# Mutating a minibinder against an EAL domain protein

The target is an EAL domain protein from Alphaproteobacteria.

Target sequence: MPTLNQDSSDKNLATQLETIAGDFLSTDKPKPVGKTLAATPIGSEVSQRVFGDDPHHKANTELNEPFRPPGSTSKPGPSKRSKVGKKPSSPLRETAAKHEHSTLQMVADAVQHNQTLLAYQPVTQAMAPRGIAFYEGFIRVLDPAGRVIPARDFMHVVEEKEIGREIDCHALQHGLQALKKFPQVRLSLNMSARSIGYHRWEQLLDRSLKQDPTLGERLVLEINEASAMAAPELVSDFLGRMQKHGIAFALDNFGASTTVIGHFRQLLFDAAKIDGQFVRGIHANRDNQAVVRALIGIAKQFDMFTVAEMVESREDAEFLVSNGVDCLQGYLFGGPSEALPWTEDMKQGKKVN

Starting binder sequence: SLQEFLKELIRLLKSDKFDVPKNFYKIIFRYRVNNEVSRDTYLLFWLLKKLVDSGPEALIEIIKKFLKDNFSDFDEDEFD

In silico complex, binder last:
Amino acid sequence: MPTLNQDSSDKNLATQLETIAGDFLSTDKPKPVGKTLAATPIGSEVSQRVFGDDPHHKANTELNEPFRPPGSTSKPGPSKRSKVGKKPSSPLRETAAKHEHSTLQMVADAVQHNQTLLAYQPVTQAMAPRGIAFYEGFIRVLDPAGRVIPARDFMHVVEEKEIGREIDCHALQHGLQALKKFPQVRLSLNMSARSIGYHRWEQLLDRSLKQDPTLGERLVLEINEASAMAAPELVSDFLGRMQKHGIAFALDNFGASTTVIGHFRQLLFDAAKIDGQFVRGIHANRDNQAVVRALIGIAKQFDMFTVAEMVESREDAEFLVSNGVDCLQGYLFGGPSEALPWTEDMKQGKKVN
Amino acid sequence: SLQEFLKELIRLLKSDKFDVPKNFYKIIFRYRVNNEVSRDTYLLFWLLKKLVDSGPEALIEIIKKFLKDNFSDFDEDEFD
Repeated sequence: MPTLNQDSSDKNLATQLETIAGDFLSTDKPKPVGKTLAATPIGSEVSQRVFGDDPHHKANTELNEPFRPPGSTSKPGPSKRSKVGKKPSSPLRETAAKHEHSTLQMVADAVQHNQTLLAYQPVTQAMAPRGIAFYEGFIRVLDPAGRVIPARDFMHVVEEKEIGREIDCHALQHGLQALKKFPQVRLSLNMSARSIGYHRWEQLLDRSLKQDPTLGERLVLEINEASAMAAPELVSDFLGRMQKHGIAFALDNFGASTTVIGHFRQLLFDAAKIDGQFVRGIHANRDNQAVVRALIGIAKQFDMFTVAEMVESREDAEFLVSNGVDCLQGYLFGGPSEALPWTEDMKQGKKVN
Repeated sequence: SLQEFLKELIRLLKSDKFDVPKNFYKIIFRYRVNNEVSRDTYLLFWLLKKLVDSGPEALIEIIKKFLKDNFSDFDEDEFD
């Protein structure tokens, strides 16, 4: 609790910092950036002039690239609507088609009626005393019976649709509300690259950052590997814009898809989350041990903080710590909870930071 | 500690090899996820990032002022 002088010291310090910022940014003084004319950004100034005059619809859907996560055998096929008609070829295929349609309708209803919430899971420092680095927020929807449905059960149905952008807006709104209410909490939130340039998503973020600039310093945005690799230039430009607000970025599902290592020079992620498929049971799986060591090596080469997810046993945690992972996440340290776990941690005397 | 981190940040800002956009944000991120961070420290990080294009001398002066205001044993001349 660093209060330098008095209860009004926070107001004085913020005012002092804004005054200092004004002095350095003033046009009345010799500016440290007097060589800004020598700053010839390749393409960025040209892009701003071109898009500054263009209609906003160009920024919203200009790339029009579908996000297709590779490598999942549980993904629904490209089209469940048959040109031959409604006759199902088998009971199994009919059940799958009904389930997908029902899931889409459930999510659409939840979004329309604001029946969404976050569940929070701790991301724990690997080294003692194993404090909590931040919490990850996972979007949940309520079905018509009021049951809480996890993202793993619906996100694959919606992630390439416009409703997926609304899901990202709901996650962002809930997360920002939590950050405003609990000033010592740090959160990560998931988003798709398809939400980059979505007016509603960016307006939610901009409004909150104007009210409290520390919100950006306490926010991590997670973009899965497949989404980032589908539109690397779009993602790189977005990361560059958000860094000045203090927002950090994590590459989610690291190792799960075909990745172009060369893109890491362009994509300046702050963290990499090693995909759980390699982590579960790793202490007894030599192939996954080799994969994870390689992933940690890559992350270190690009100065990315590492998180191992799906850590479910002490033996797996011990292997990961001995190999230099920075943080651990999984049921060993607590599952996702709709109850605000940082309030429970405070009641138990645990550190939130 | 925060004091030692900020001193190290000054040393890095004085280095000709410091890549401000790439290294600056990542070093601060690594600190903030590994440590308890006060609101005043978050405001410092925000201000430094807002002024990142003003050059390392401006950033160093802000960090020195924060160190002087928050740590009575800080020797401002340590970095002359």

All structures and outcomes here are computed predictions, untested by experiment.

## Step 1: R39->Q

Replacing R39 in the binder's helix 3 with glutamine makes the modelled interface deteriorate sharply. R39 forms a salt bridge with target D212 and a hydrogen bond to target T214, whereas the variant cannot be placed reliably. Glutamine can donate hydrogen bonds but is shorter and uncharged, so the lost charge pairing is a likely cause. The starting design remains the parent sequence.

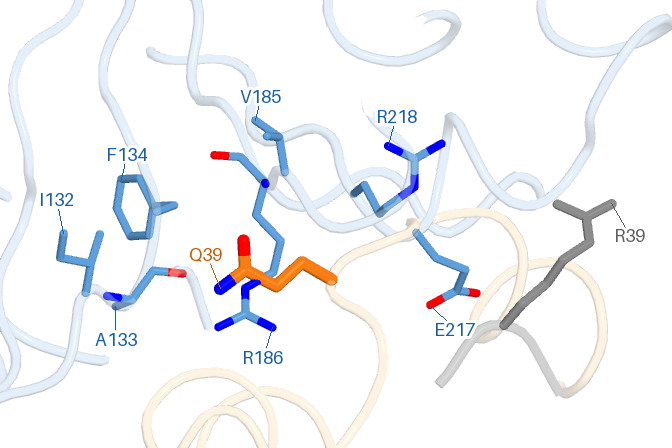
R39->Q laid onto the parent's pose, with the old side chain gray, the new one orange, and target residues including R186, E217 and R218 blue. These views use one predicted model apiece and draw its polar contacts as dashes; the text follows the consensus of the predictions, so the two can differ.

## Step 2: R32->A and N35->I

With R32->A in helix 2 and N35->I in the following loop, the modelled interface deteriorates severely. Binder R32 forms a salt bridge with target E217 and hydrogen bonds to the target backbone at E217 and G246. Both mutated positions also bond to target R186 through their own backbones. The variant has no dependable pose. Alanine cannot replace arginine's polar contacts, but N35->I may share the blame, and neither mutation is kept.

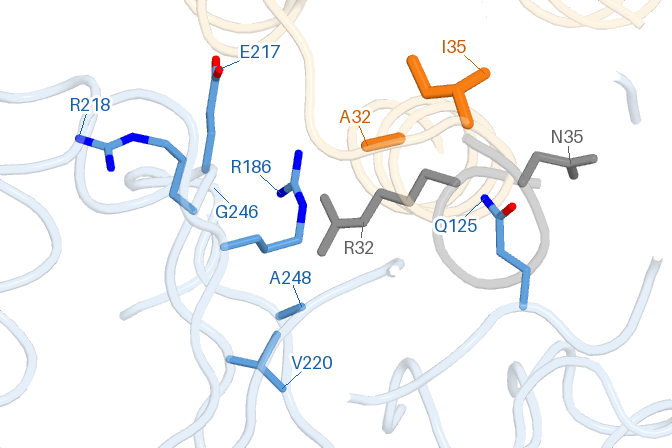
R32->A and N35->I near target Q125, R186, E217 and G246.

## Step 3: F29->Y and A58->M

Pairing F29->Y in helix 2 with A58->M in helix 4 causes the modelled interface to deteriorate. Binder F29 rests in a largely nonpolar patch formed by target V220, A248, D270, A271 and F305. Tyrosine keeps these contacts except A271, while M58 newly reaches target F24. Burying a hydroxyl here may be costly, though the methionine's effect cannot be separated. The parent sequence stands.

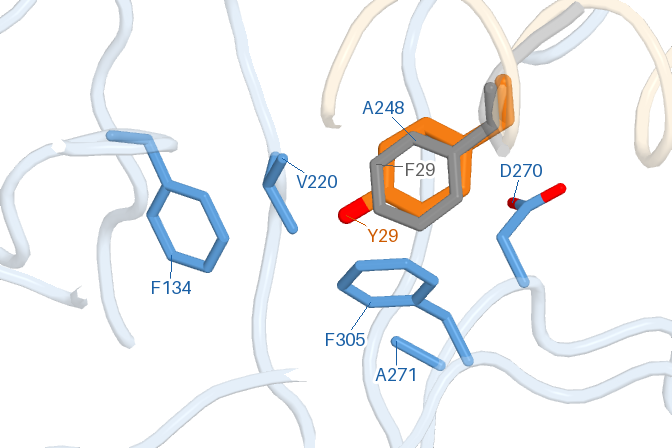
F29->Y among target V220, A248, D270, A271 and F305.

## Step 4: K26->E and E36->N

This step combines K26->E in helix 2 with the loop mutation E36->N, and the modelled interface deteriorates greatly. Binder K26 donates hydrogen bonds to the target backbone at F269 and F302 and lies against target D303; binder E36 touches target N353. The variant's placement is uncertain. Glutamate cannot donate those bonds and could be repelled by D303, making it the likelier culprit. Both mutations are dropped.

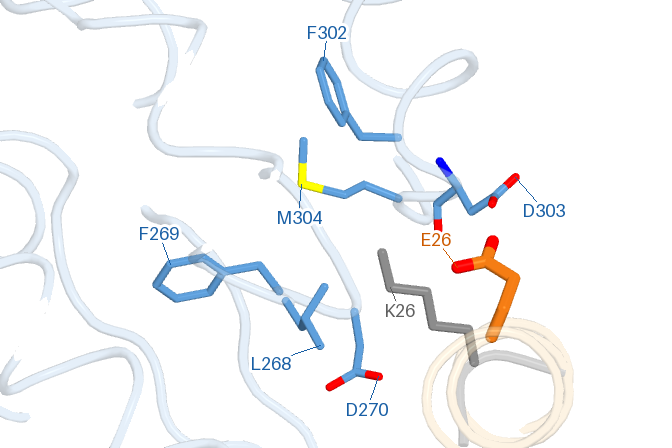
K26->E laid onto the parent's pose, beside target F269, D270, F302 and D303.

## Step 5: K49->H

When K49 in helix 3 becomes histidine, the modelled interface improves. Lysine's salt bridge with target E217 gives way to a hydrogen bond, and contact with target G246 persists. Elsewhere, binder K26 now touches target D270, and binder W46 settles against E217. The shorter histidine may let its neighbors fit more closely, suggesting that a salt bridge is not always the best use of a position. This variant becomes the parent sequence.

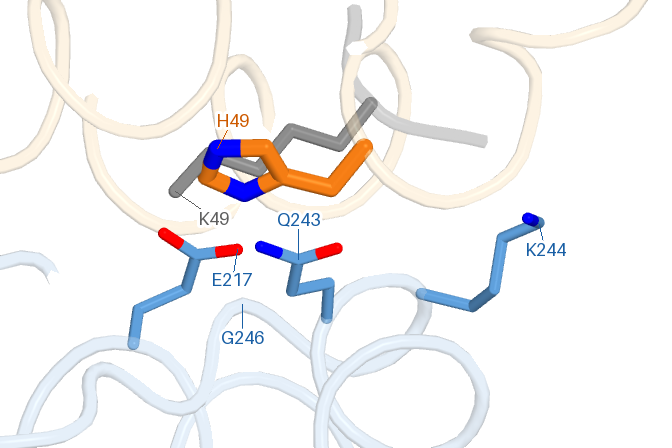
K49->H with target E217, Q243, K244 and G246.

## Step 6: Y42->Q and D53->E

Helix 3 takes both Y42->Q and D53->E, and the modelled interface deteriorates markedly. Binder Y42 hydrogen-bonds to target R186 and lies across target T214, E217 and R218. Glutamine retains only R218 of these partners, bonding to it and to the backbone of target P183. The binder shifts, and hydrogen bonds from its R32 to target G246 and its W46 to target E217 disappear. Since E53 preserves the salt bridge with target K244, losing the broad aromatic ring is the more plausible cause. Neither mutation carries forward.

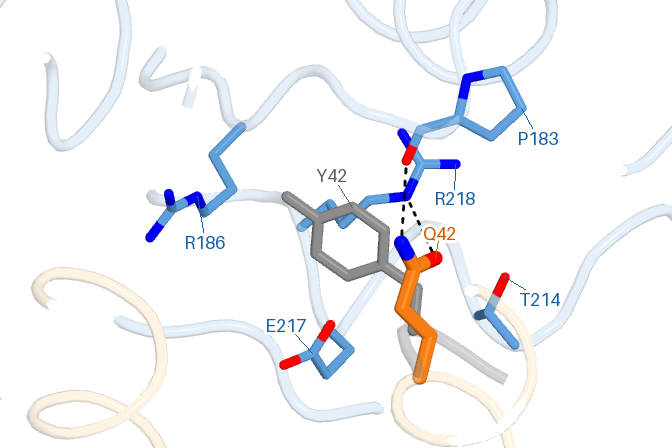
Y42->Q beside target P183, R186, T214, E217 and R218.

## Step 7: N23->Y and R32->K

With N23->Y and R32->K, both in helix 2, the modelled interface improves. Binder position 23 only grazes target D303, before and after. K32 lies less snugly against target E217 than arginine does, but keeps the salt bridge and the hydrogen bonds to target R186, E217 and G246. As the pose shifts, binder K26 trades its contact with target D270 for a hydrogen bond to the backbone of D303. That adjustment may explain the gain, but neither mutation can be credited alone. Both join H49 in the parent sequence.

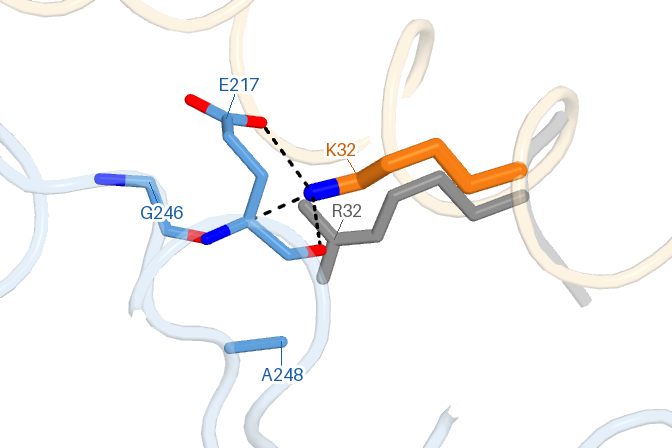
R32->K near target E217, G246 and A248.

## Step 8: F29->H and F45->K

Introducing F29->H in helix 2 and F45->K in helix 3 makes the modelled interface deteriorate steeply. In the parent sequence, F29 nestles among target V220, A248, D270 and F305, while F45 merely brushes target E217. No reliable pose emerges for the variant. Histidine may be too polar for that patch, consistent with the tyrosine result, although K45 could also disturb the binder. Both are discarded.

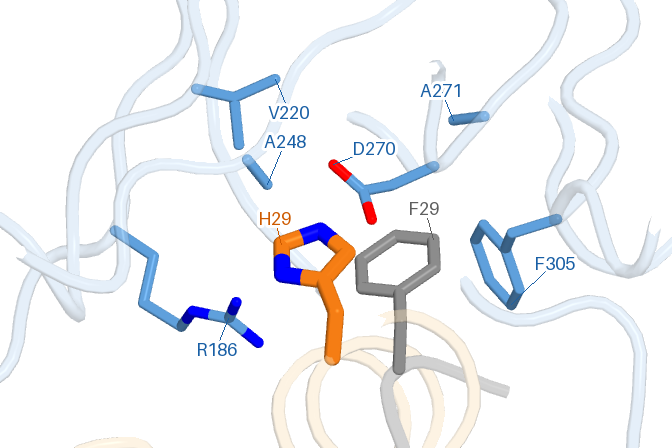
F29->H among target V220, A248, D270 and F305.

## Step 9: I27->S

After I27->S in helix 2, the modelled interface deteriorates substantially. Neither residue makes lasting contact with the target. The binder moves, bringing its F29 against target A271 and its V52 against target K244, so the contacts do not explain the loss. Isoleucine may support the binder's own fold in a way that small, polar serine cannot. I27 stays.

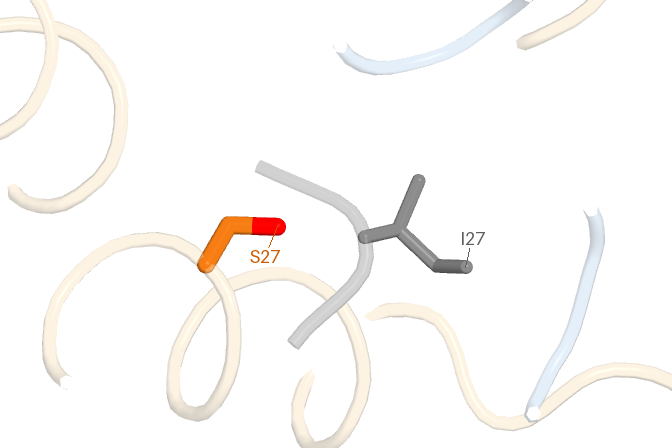
I27->S with the old binder laid onto the new pose and no target residue close enough to draw.

## Step 10: V33->I

V33->I adds one carbon to a side chain in helix 2, and the modelled interface deteriorates sharply. Binder V33 sits against target F305, with its backbone hydrogen-bonded to target Q125. The isoleucine variant cannot be positioned with confidence, perhaps because the space is too tight for a larger residue. The parent sequence keeps valine.

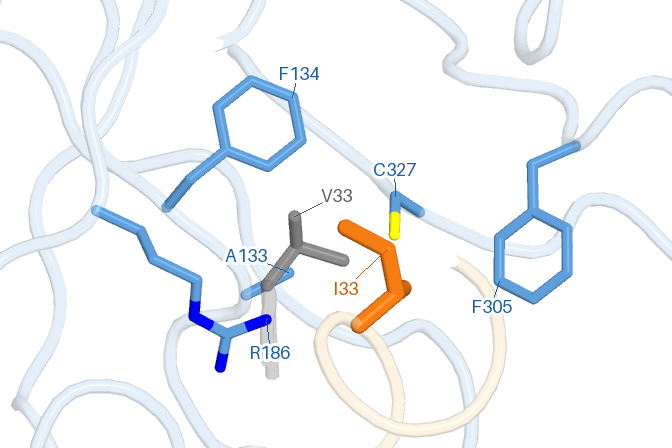
V33->I near target A133, F134, R186, F305 and C327.

## Step 11: L48->I

Swapping L48 in helix 3 for isoleucine makes the modelled interface deteriorate greatly. The pose shifts, yet neither residue consistently touches the target, leaving no direct explanation. Isoleucine branches closer to the backbone and may alter the helix or its packing within the binder. The mutation is set aside.

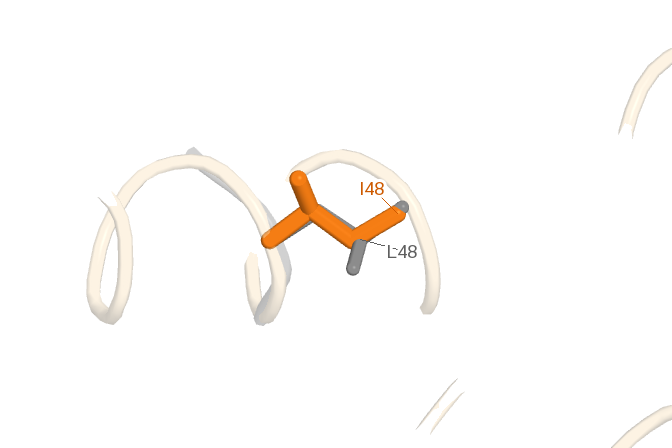
L48->I with the old binder laid onto the new pose and no target residue within drawing range.

## Step 12: Y25->M and E61->K

Under Y25->M in helix 2 and E61->K in helix 4, the modelled interface deteriorates severely. Binder Y25 leans on target Q243, while binder E61 has no stable target partner. The variant's pose is unresolved. Either the loss of a rigid ring or the charge reversal could be responsible, and neither is retained.

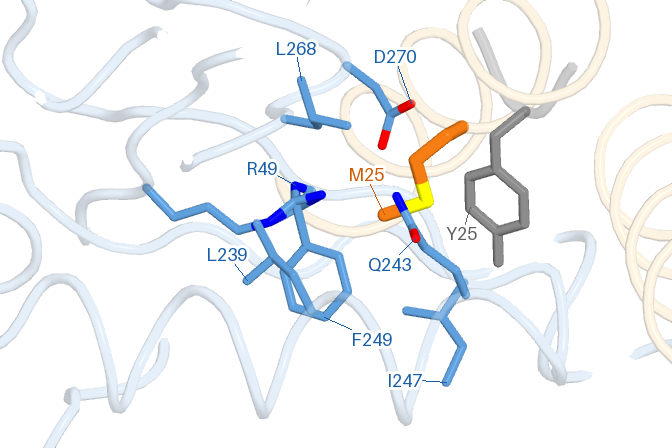
Y25->M laid onto the parent's pose, near target L239, Q243 and L268.

## Step 13: Y23->N and Y42->R

Y23->N restores the original residue in helix 2 while Y42->R alters helix 3, and the modelled interface deteriorates heavily. Binder position 23 loses its faint contact with target D303. R42 gives up tyrosine's hydrogen bond to target R186 and puts a positive charge beside target R218. In the shifted pose, binder W46 gains contact with target T214, but binder R39 loses its bonds to target D212 and T214, and binder K32 its bond to target G246. Repulsion and the missing ring probably contribute, though the reversion is not tested alone. The parent sequence is unchanged.

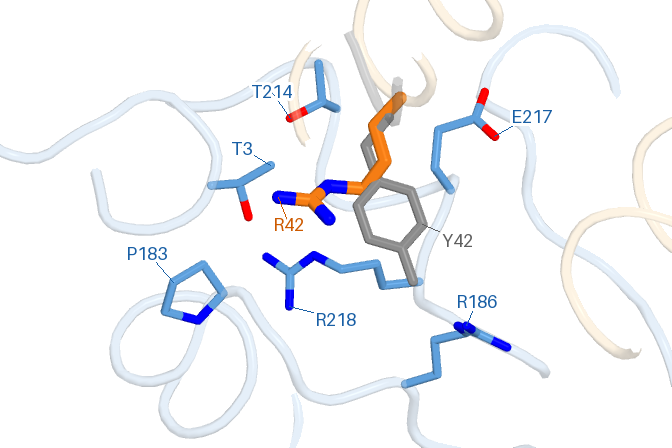
Y42->R beside target R186, T214, E217 and R218.

## Step 14: K50->R

With K50->R in helix 3, the modelled interface deteriorates. Both side chains only skim target K244, and although the binder shifts, the contacts offer no clear reason. K50 is retained.

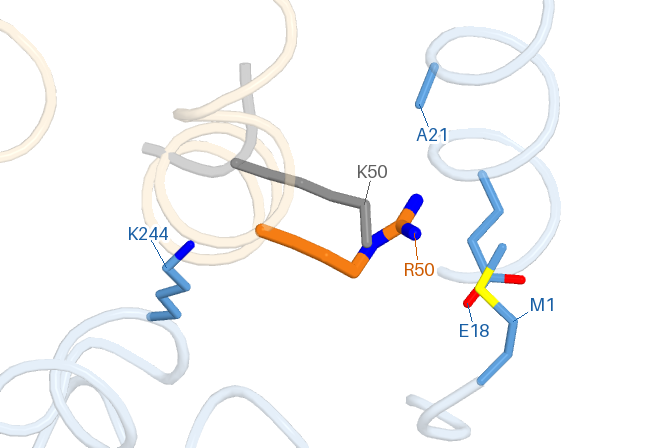
K50->R with target M1, E18, A21 and K244.

## The resulting design and what the target wants

The best design comes from step 7 and carries N23->Y, R32->K and K49->H. Its modelled interface improves greatly on the starting one.

Final binder sequence: SLQEFLKELIRLLKSDKFDVPKYFYKIIFRYKVNNEVSRDTYLLFWLLHKLVDSGPEALIEIIKKFLKDNFSDFDEDEFD

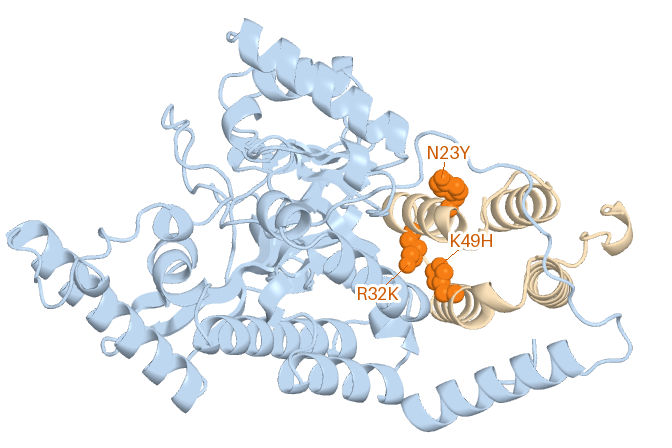
The final complex, with the target pale blue, the binder pale orange, and side chains that differ from the start as orange spheres.

The predictions favor an interface built on binder helices 2 and 3. In helix 2, they favor nonpolar, aromatic F29 against target V220, A248 and F305, with compact V33 nearby. Positive side chains surround them: K26 bonds to the target backbone, R30 pairs with target D326, and K32 pairs with target E217.

In helix 3, they favor positive R39 opposite target D212, the ring and hydroxyl of Y42 near target R218 and R186, and H49 bonding to target E217. Binder L43, W46 and L47 add nonpolar surface, and acidic D53 meets target K244.

The predictions argue against removing the charge at binder position 39 or enlarging V33. Less directly, through paired mutations, they disfavor an acid at 26, a polar ring at 29, alanine at 32 and loss of the tyrosines at 25 or 42. They also favor keeping I27, L48 and K50, even though these residues make little or no contact with the target.